# Fitting a nanobody to a DUF4267 protein

A lone lysine stands out on an otherwise largely greasy patch of our target, a DUF4267 domain-containing protein from Bacteroidota. Its positive charge sits on a loop, beside helices rich in alanine and other nonpolar residues.

Target sequence: MKKPIDAKTHGIIDYVFGGIQLIGPSLAGLNKEARVTYQMLSAAFTGVNVLTDTPVGLKKVLSMKAHQTADITFLAGMAALTASGMIKNDKKALAFHLGLLGLSAVNYLLTDYSDNAAQKEIESEF

Starting nanobody: QVQLQESGGGLVQAGGSLRLSCAASGSISIFSAMGWYRQAPGKQREFVAISVVGFTDYAGSVKGRFTISRDNAKNTVYLQMNSLEPEDTAVYYCNVFQGLKDYWGQGTQVTVSA

Computed backbone of the complex, before any changes:
Amino acid sequence: MKKPIDAKTHGIIDYVFGGIQLIGPSLAGLNKEARVTYQMLSAAFTGVNVLTDTPVGLKKVLSMKAHQTADITFLAGMAALTASGMIKNDKKALAFHLGLLGLSAVNYLLTDYSDNAAQKEIESEF
Amino acid sequence: QVQLQESGGGLVQAGGSLRLSCAASGSISIFSAMGWYRQAPGKQREFVAISVVGFTDYAGSVKGRFTISRDNAKNTVYLQMNSLEPEDTAVYYCNVFQGLKDYWGQGTQVTVSA
């Protein structure tokens, strides 16, 4: 119970990250390769979130444990992308990427991924 | 439009194995979720396994015995069922979830005799 982000809040934050990945690169004027790459990441990331068993998931078939595995895989892929030419050689893309990577890492580290977190949050709100 | 065809069902003795296949035709996104559900007589359809963007998950009752795998080049999902028990007897349905829609196959019967 020491981690502040429960399953519901994590799911909401993940939809926000999905939206930022989908639209943010265009609004920030990033190069085409970066925009396409973030669109693909948004589709994968949001798809996992839609399928996760959280209060804001639509088809609740993935456990929070499976979601955690997807999140760390996403973070590792994002970290590796930092070295790509489309990111490191474009100052706007680098700033956008590092900001998103940092926020995603914080969301990951602060989330309680236990299956009981959603149930305990609901009970504690009474 | 997505069409799904299951195969590989049949009768098997307890402790045996079966491998189900589901071939999808039509436009299948690499971001689709493909999976398996089952419905036993007198029961509601229940989740068995899912594969999405390389991640898998299973119902607790089949974890460790069943393995889902996916061949995106063939738009085919497989369910390897090991250590089968009579309680696994059901009609197994292939499912694709994409574009916020579910697509279902016709089902294949799996019967596990004692």

Every structure and binding verdict here is a computed prediction about the interface, untested by experiment. A script picks the swaps and makes each mutant from the parent sequence, meaning the best design so far. Residues are numbered sequentially along each chain, without an antibody numbering scheme.

## CDR1 and the helix surface

The first mutant is F31L. The binder's F31, in CDR1, rests against target helix residues M40, A43 and A44. With leucine there, the nanobody is a poorer predicted binder and has no reliable docking position. Alanines leave a shallow surface, which a broad ring probably covers better than a branched chain.

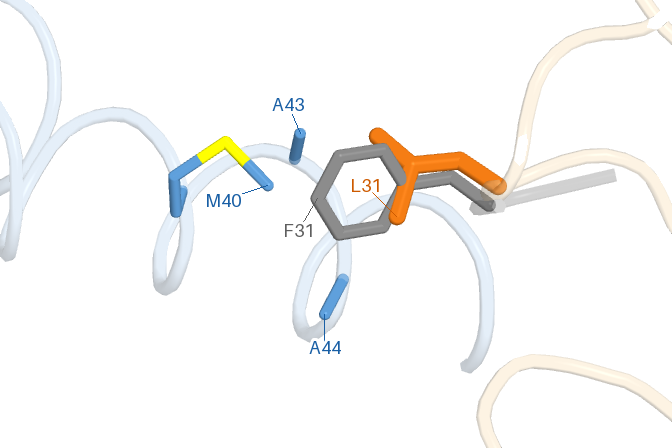
F31L beside target M40, A43 and A44, with the old side chain gray, the new one orange and target residues blue. Dashes in these pictures mark polar contacts in a single prediction; the text counts only contacts that most of the models share.

F31I offers the same helix patch an isoleucine. This too is a poorer predicted binder, with an uncertain placement. Both replacements are hydrophobic, so greasiness alone seems insufficient.

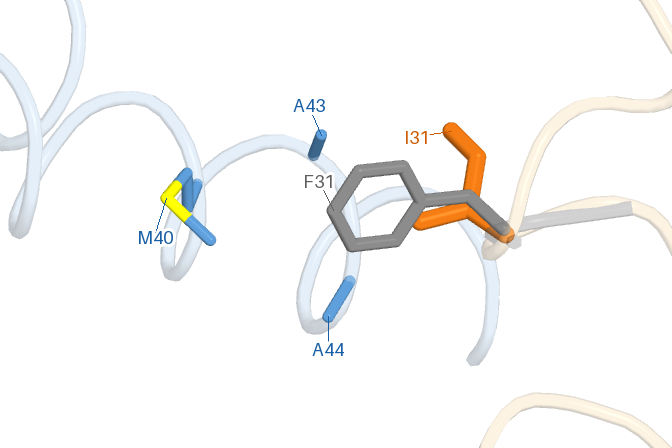
F31I beside target M40, A43 and A44.

F31Q trades that ring for a polar amide. The result is a far poorer predicted binder that cannot be placed confidently. Glutamine likely adds a second cost to the missing ring, since these target side chains offer its amide no good hydrogen-bond partner.

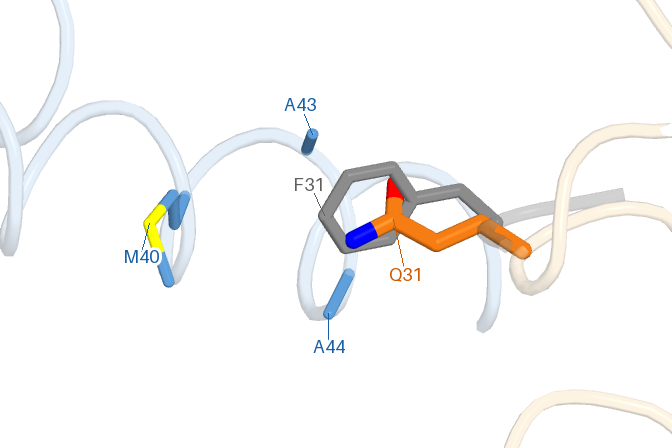
F31Q with target M40, A43 and A44.

## CDR3 where helix meets loop

The binder's F97 lies against target V50 and L51 and the loop lysine, K59. Swapping it for asparagine, F97N, gives a far poorer predicted binder. No dependable arrangement emerges, plausibly because a short polar group cannot cover this stretch from helix to loop.

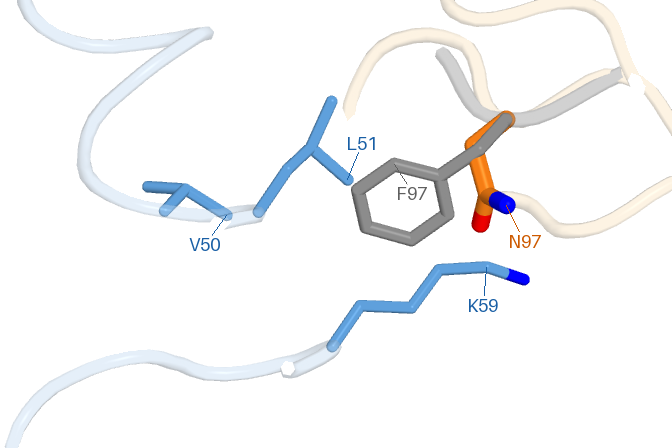
F97N, laid onto the parent's pose, with target V50, L51 and K59.

L100N changes a CDR3 leucine that only grazes target L58. This mutant is a far poorer predicted binder, and its position on the target is unresolved. So faint a contact does not explain so large a loss.

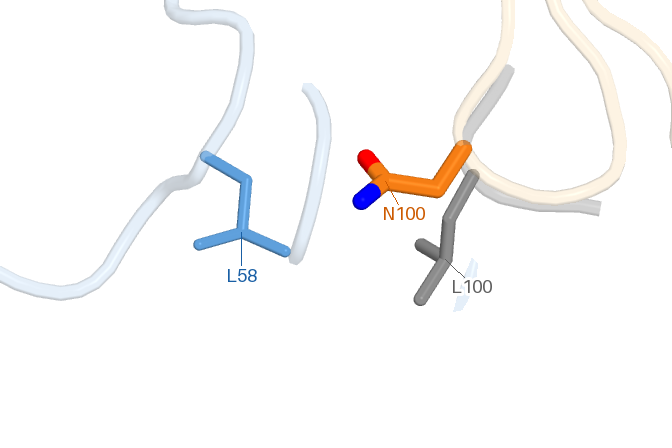
L100N next to target L58.

F97Y adds a hydroxyl to the ring that meets target V50, L51 and K59. Predicted binding is about the same, so the parent sequence stays. Tyrosine keeps the contacts with L51 and K59, though not V50, suggesting that the shared six-membered ring does most of the work.

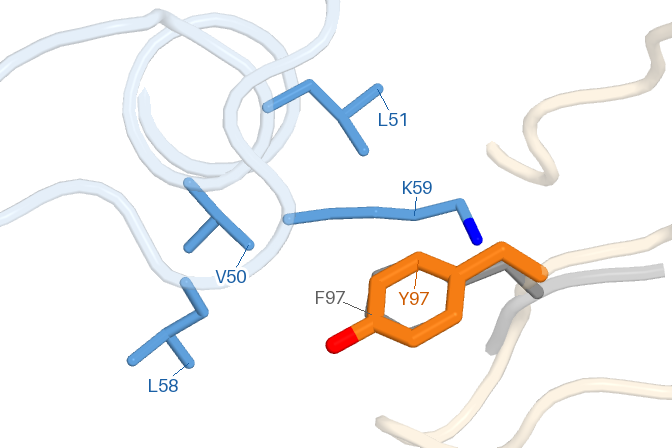
F97Y among target V50, L51, L58 and K59.

A33I+F97S enlarges the binder's A33, which touches target L51 from CDR1, while removing the F97 ring from the same leucine. Together they make a far poorer predicted binder with no trustworthy pose. Losing the ring is a plausible cause, but neither swap is tested alone.

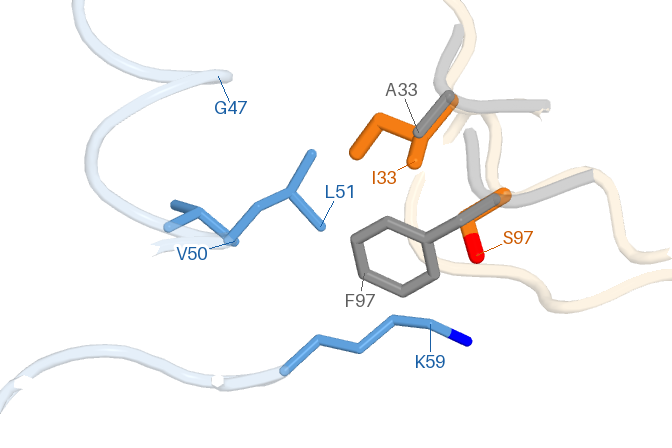
A33I+F97S, laid onto the parent's pose, with target G47, V50, L51 and K59.

F97H puts a smaller, more polar ring in place of the one on target V50, L51 and K59. It is a far poorer predicted binder, without a settled placement. Aromaticity by itself appears inadequate: the position seems to need the larger nonpolar face of phenylalanine or tyrosine.

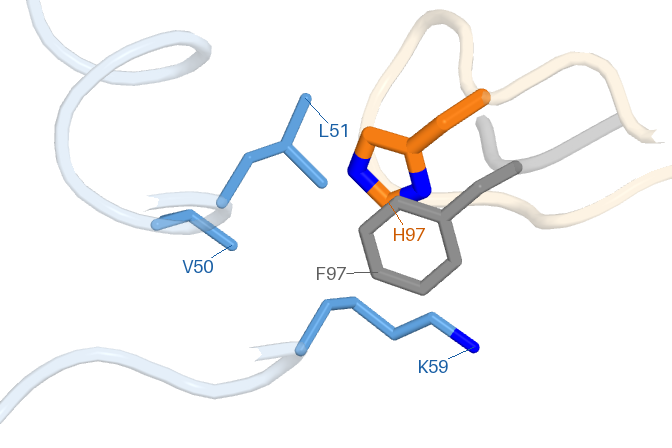
F97H with target V50, L51 and K59.

## CDR2 along the helix

In CDR2, the binder's V52 also leans on target L51. V52S makes it small and polar, and yields a far poorer predicted binder whose contacts cannot be read reliably. Serine probably gives the leucine too little nonpolar surface to pack against.

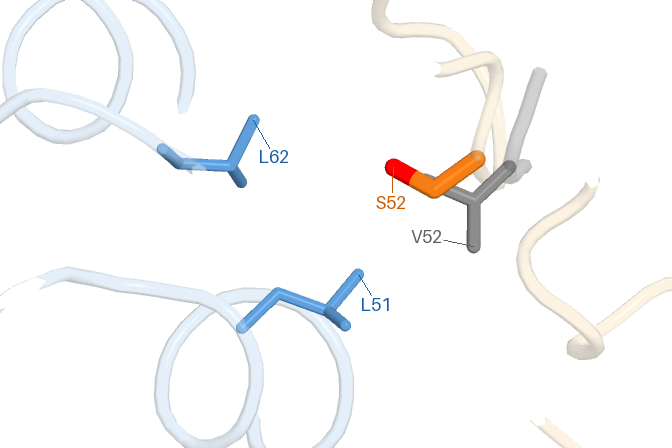
V52S near target L51 and L62.

Next door, V53I lengthens a valine that touches target A44. The mutant is about as good a predicted binder as the parent sequence and is not kept. Isoleucine reaches target V48 as well as A44, a reminder that an added contact need not bring a gain.

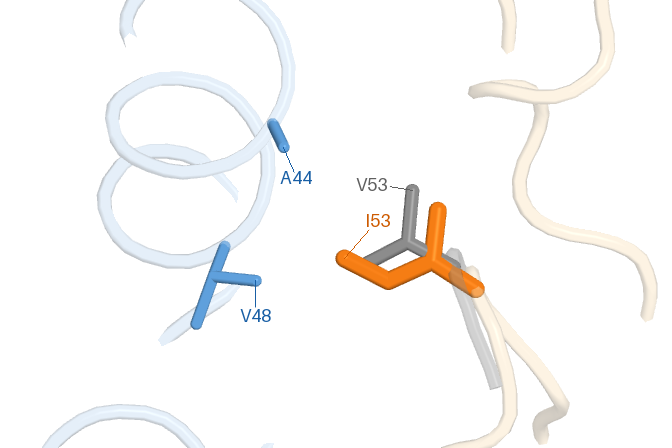
V53I with target A44 and V48.

F31L+V52N alters both the ring on target M40, A43 and A44 and the valine on L51. The pair is a far poorer predicted binder, lacking a credible docked position. F31L alone does less damage, so asparagine likely adds to the loss, consistent with position 52 needing a nonpolar side chain.

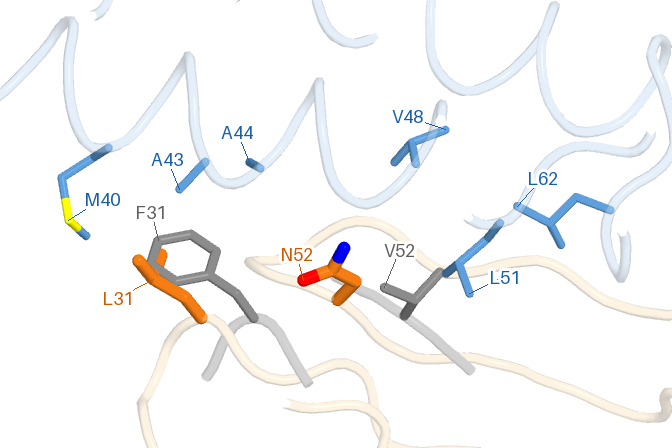
F31L+V52N with target M40, A43, A44, V48, L51 and L62.

## The loop lysine and the neighbouring leucine

S32A+N95D is again made from the starting nanobody. The binder's S32 has no consistent target contact, while N95 in CDR3 hydrogen-bonds to target K59. This mutant is a better predicted binder and becomes the parent sequence. A32 still has no steady partner, but D95 forms a salt bridge with K59. Charge pairing is an appealing explanation, although the effects of the two swaps cannot be separated.

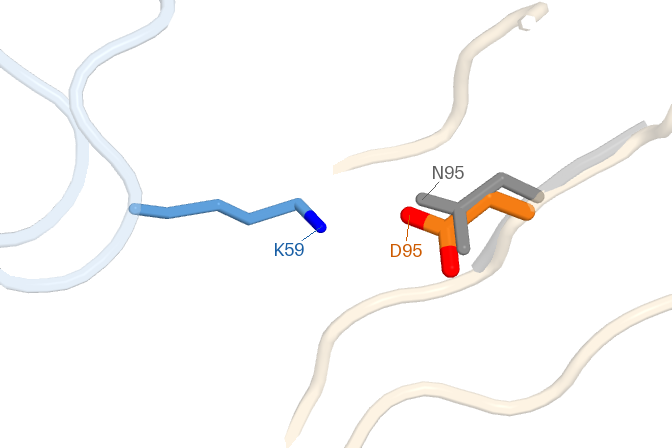
The N95D swap beside target K59.

V52F replaces the valine on target L51 with a large aromatic side chain. Out comes a better predicted binder, and the swap is carried forward. F52 keeps L51 and spreads across target A44, G47 and V48. Nearby, the binder's F55 gains contact with V48, while its V53 lets go of A44. Glycine has no side chain, so G47 probably leaves a hollow that a ring can fill and that valine, serine and asparagine cannot.

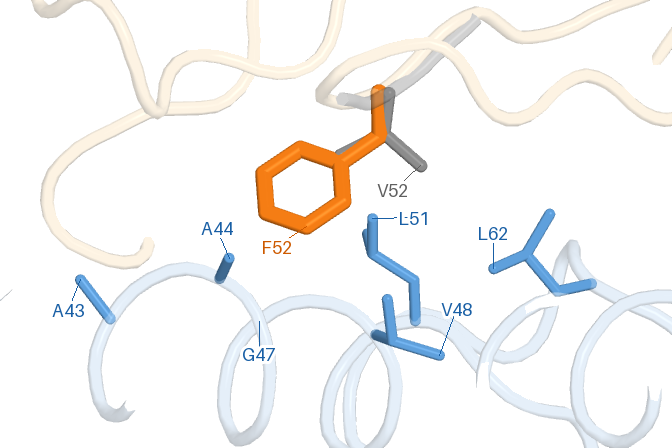
V52F among target A43, A44, G47, V48, L51 and L62.

I50M+F97Q changes the binder's I50, a CDR2 residue touching target L51 and V61, along with the ring on target V50, L51 and K59. The combination is a far poorer predicted binder with no clear placement. That fits the other polar replacements that remove the six-membered ring at 97, but methionine's share is unknown.

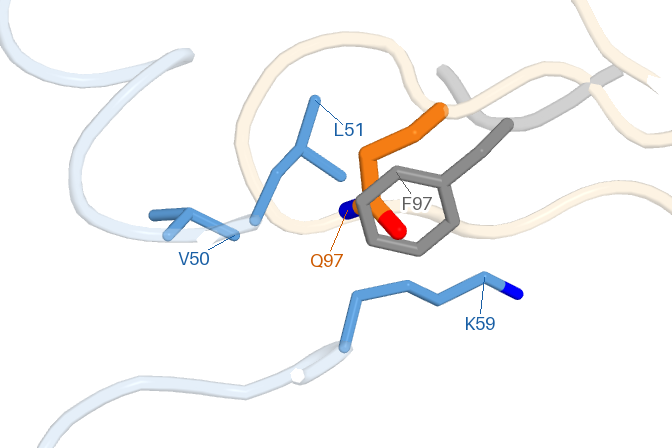
The F97Q swap with target V50, L51 and K59.

D102G removes a CDR3 aspartate that forms a salt bridge with target K59. Even with D95 present, this is a far poorer predicted binder. Glycine makes no lasting target contact, and the binder's framework residue Y37 also loses its hydrogen bond to K59. D102 may therefore help hold the lysine where other partners can reach it, though glycine could also loosen CDR3.

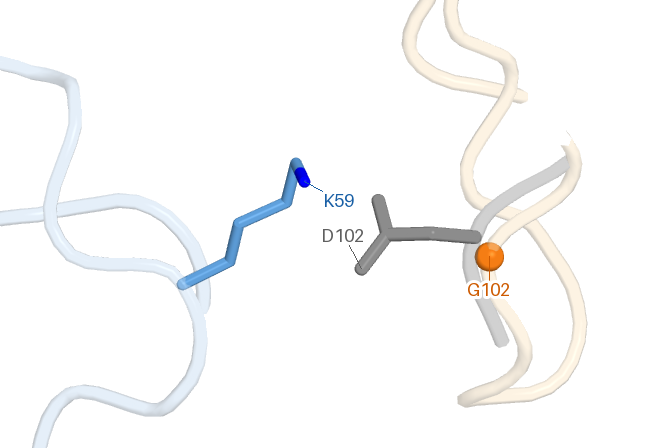
D102G next to target K59.

I50V trims a carbon from the binder's isoleucine on target L51 and V61. The shorter side chain gives a better predicted binder, and the swap joins the parent sequence. Valine keeps V61 but no longer touches L51. The contacts do not explain the gain, though a smaller residue might ease crowding near the binder's F52.

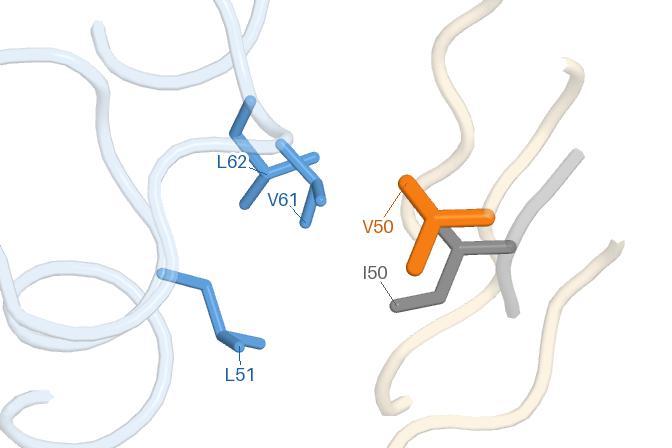
I50V with target L51, V61 and L62.

## The whole interface

The best design overall is S32A+I50V+V52F+N95D. It is a far better predicted binder than the starting nanobody, and its interface is modelled with confidence.

Final sequence: QVQLQESGGGLVQAGGSLRLSCAASGSISIFAAMGWYRQAPGKQREFVAVSFVGFTDYAGSVKGRFTISRDNAKNTVYLQMNSLEPEDTAVYYCDVFQGLKDYWGQGTQVTVSA

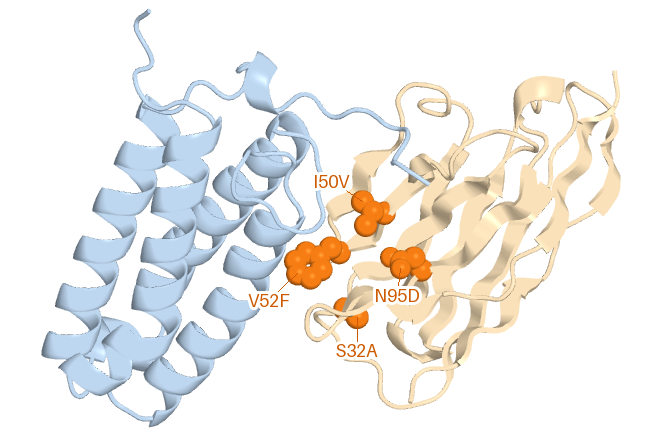
The final complex, with the target pale blue, the binder pale orange and side chains that differ from the start as orange spheres.

Against this target's helices, the predictions favor broad aromatic side chains. The binder's F31 covers target M40, A43 and A44, and its F52 lies over A44, G47, V48 and L51. Phenylalanine or tyrosine at binder position 97 spans target L51 and K59. Bulk is not favored everywhere: valine does better than isoleucine at binder position 50, and isoleucine adds no benefit at 53.

Around target K59, they favor negative charge and hydrogen bonding, supplied by the binder's D102, Y37 and D95, the last tested only together with A32. Other binder residues contribute contacts but are never varied. F55 meets target V48, T69, A70 and T73, F47 meets V61, Q44 meets F126, and D57 hydrogen-bonds to S63 while touching L62 and A66.

The predictions argue against removing the binder's ring at 31, putting smaller polar residues at 52 or 97, or giving up the aspartate at 102. They also disfavor asparagine in place of L100, however little that leucine appears to touch.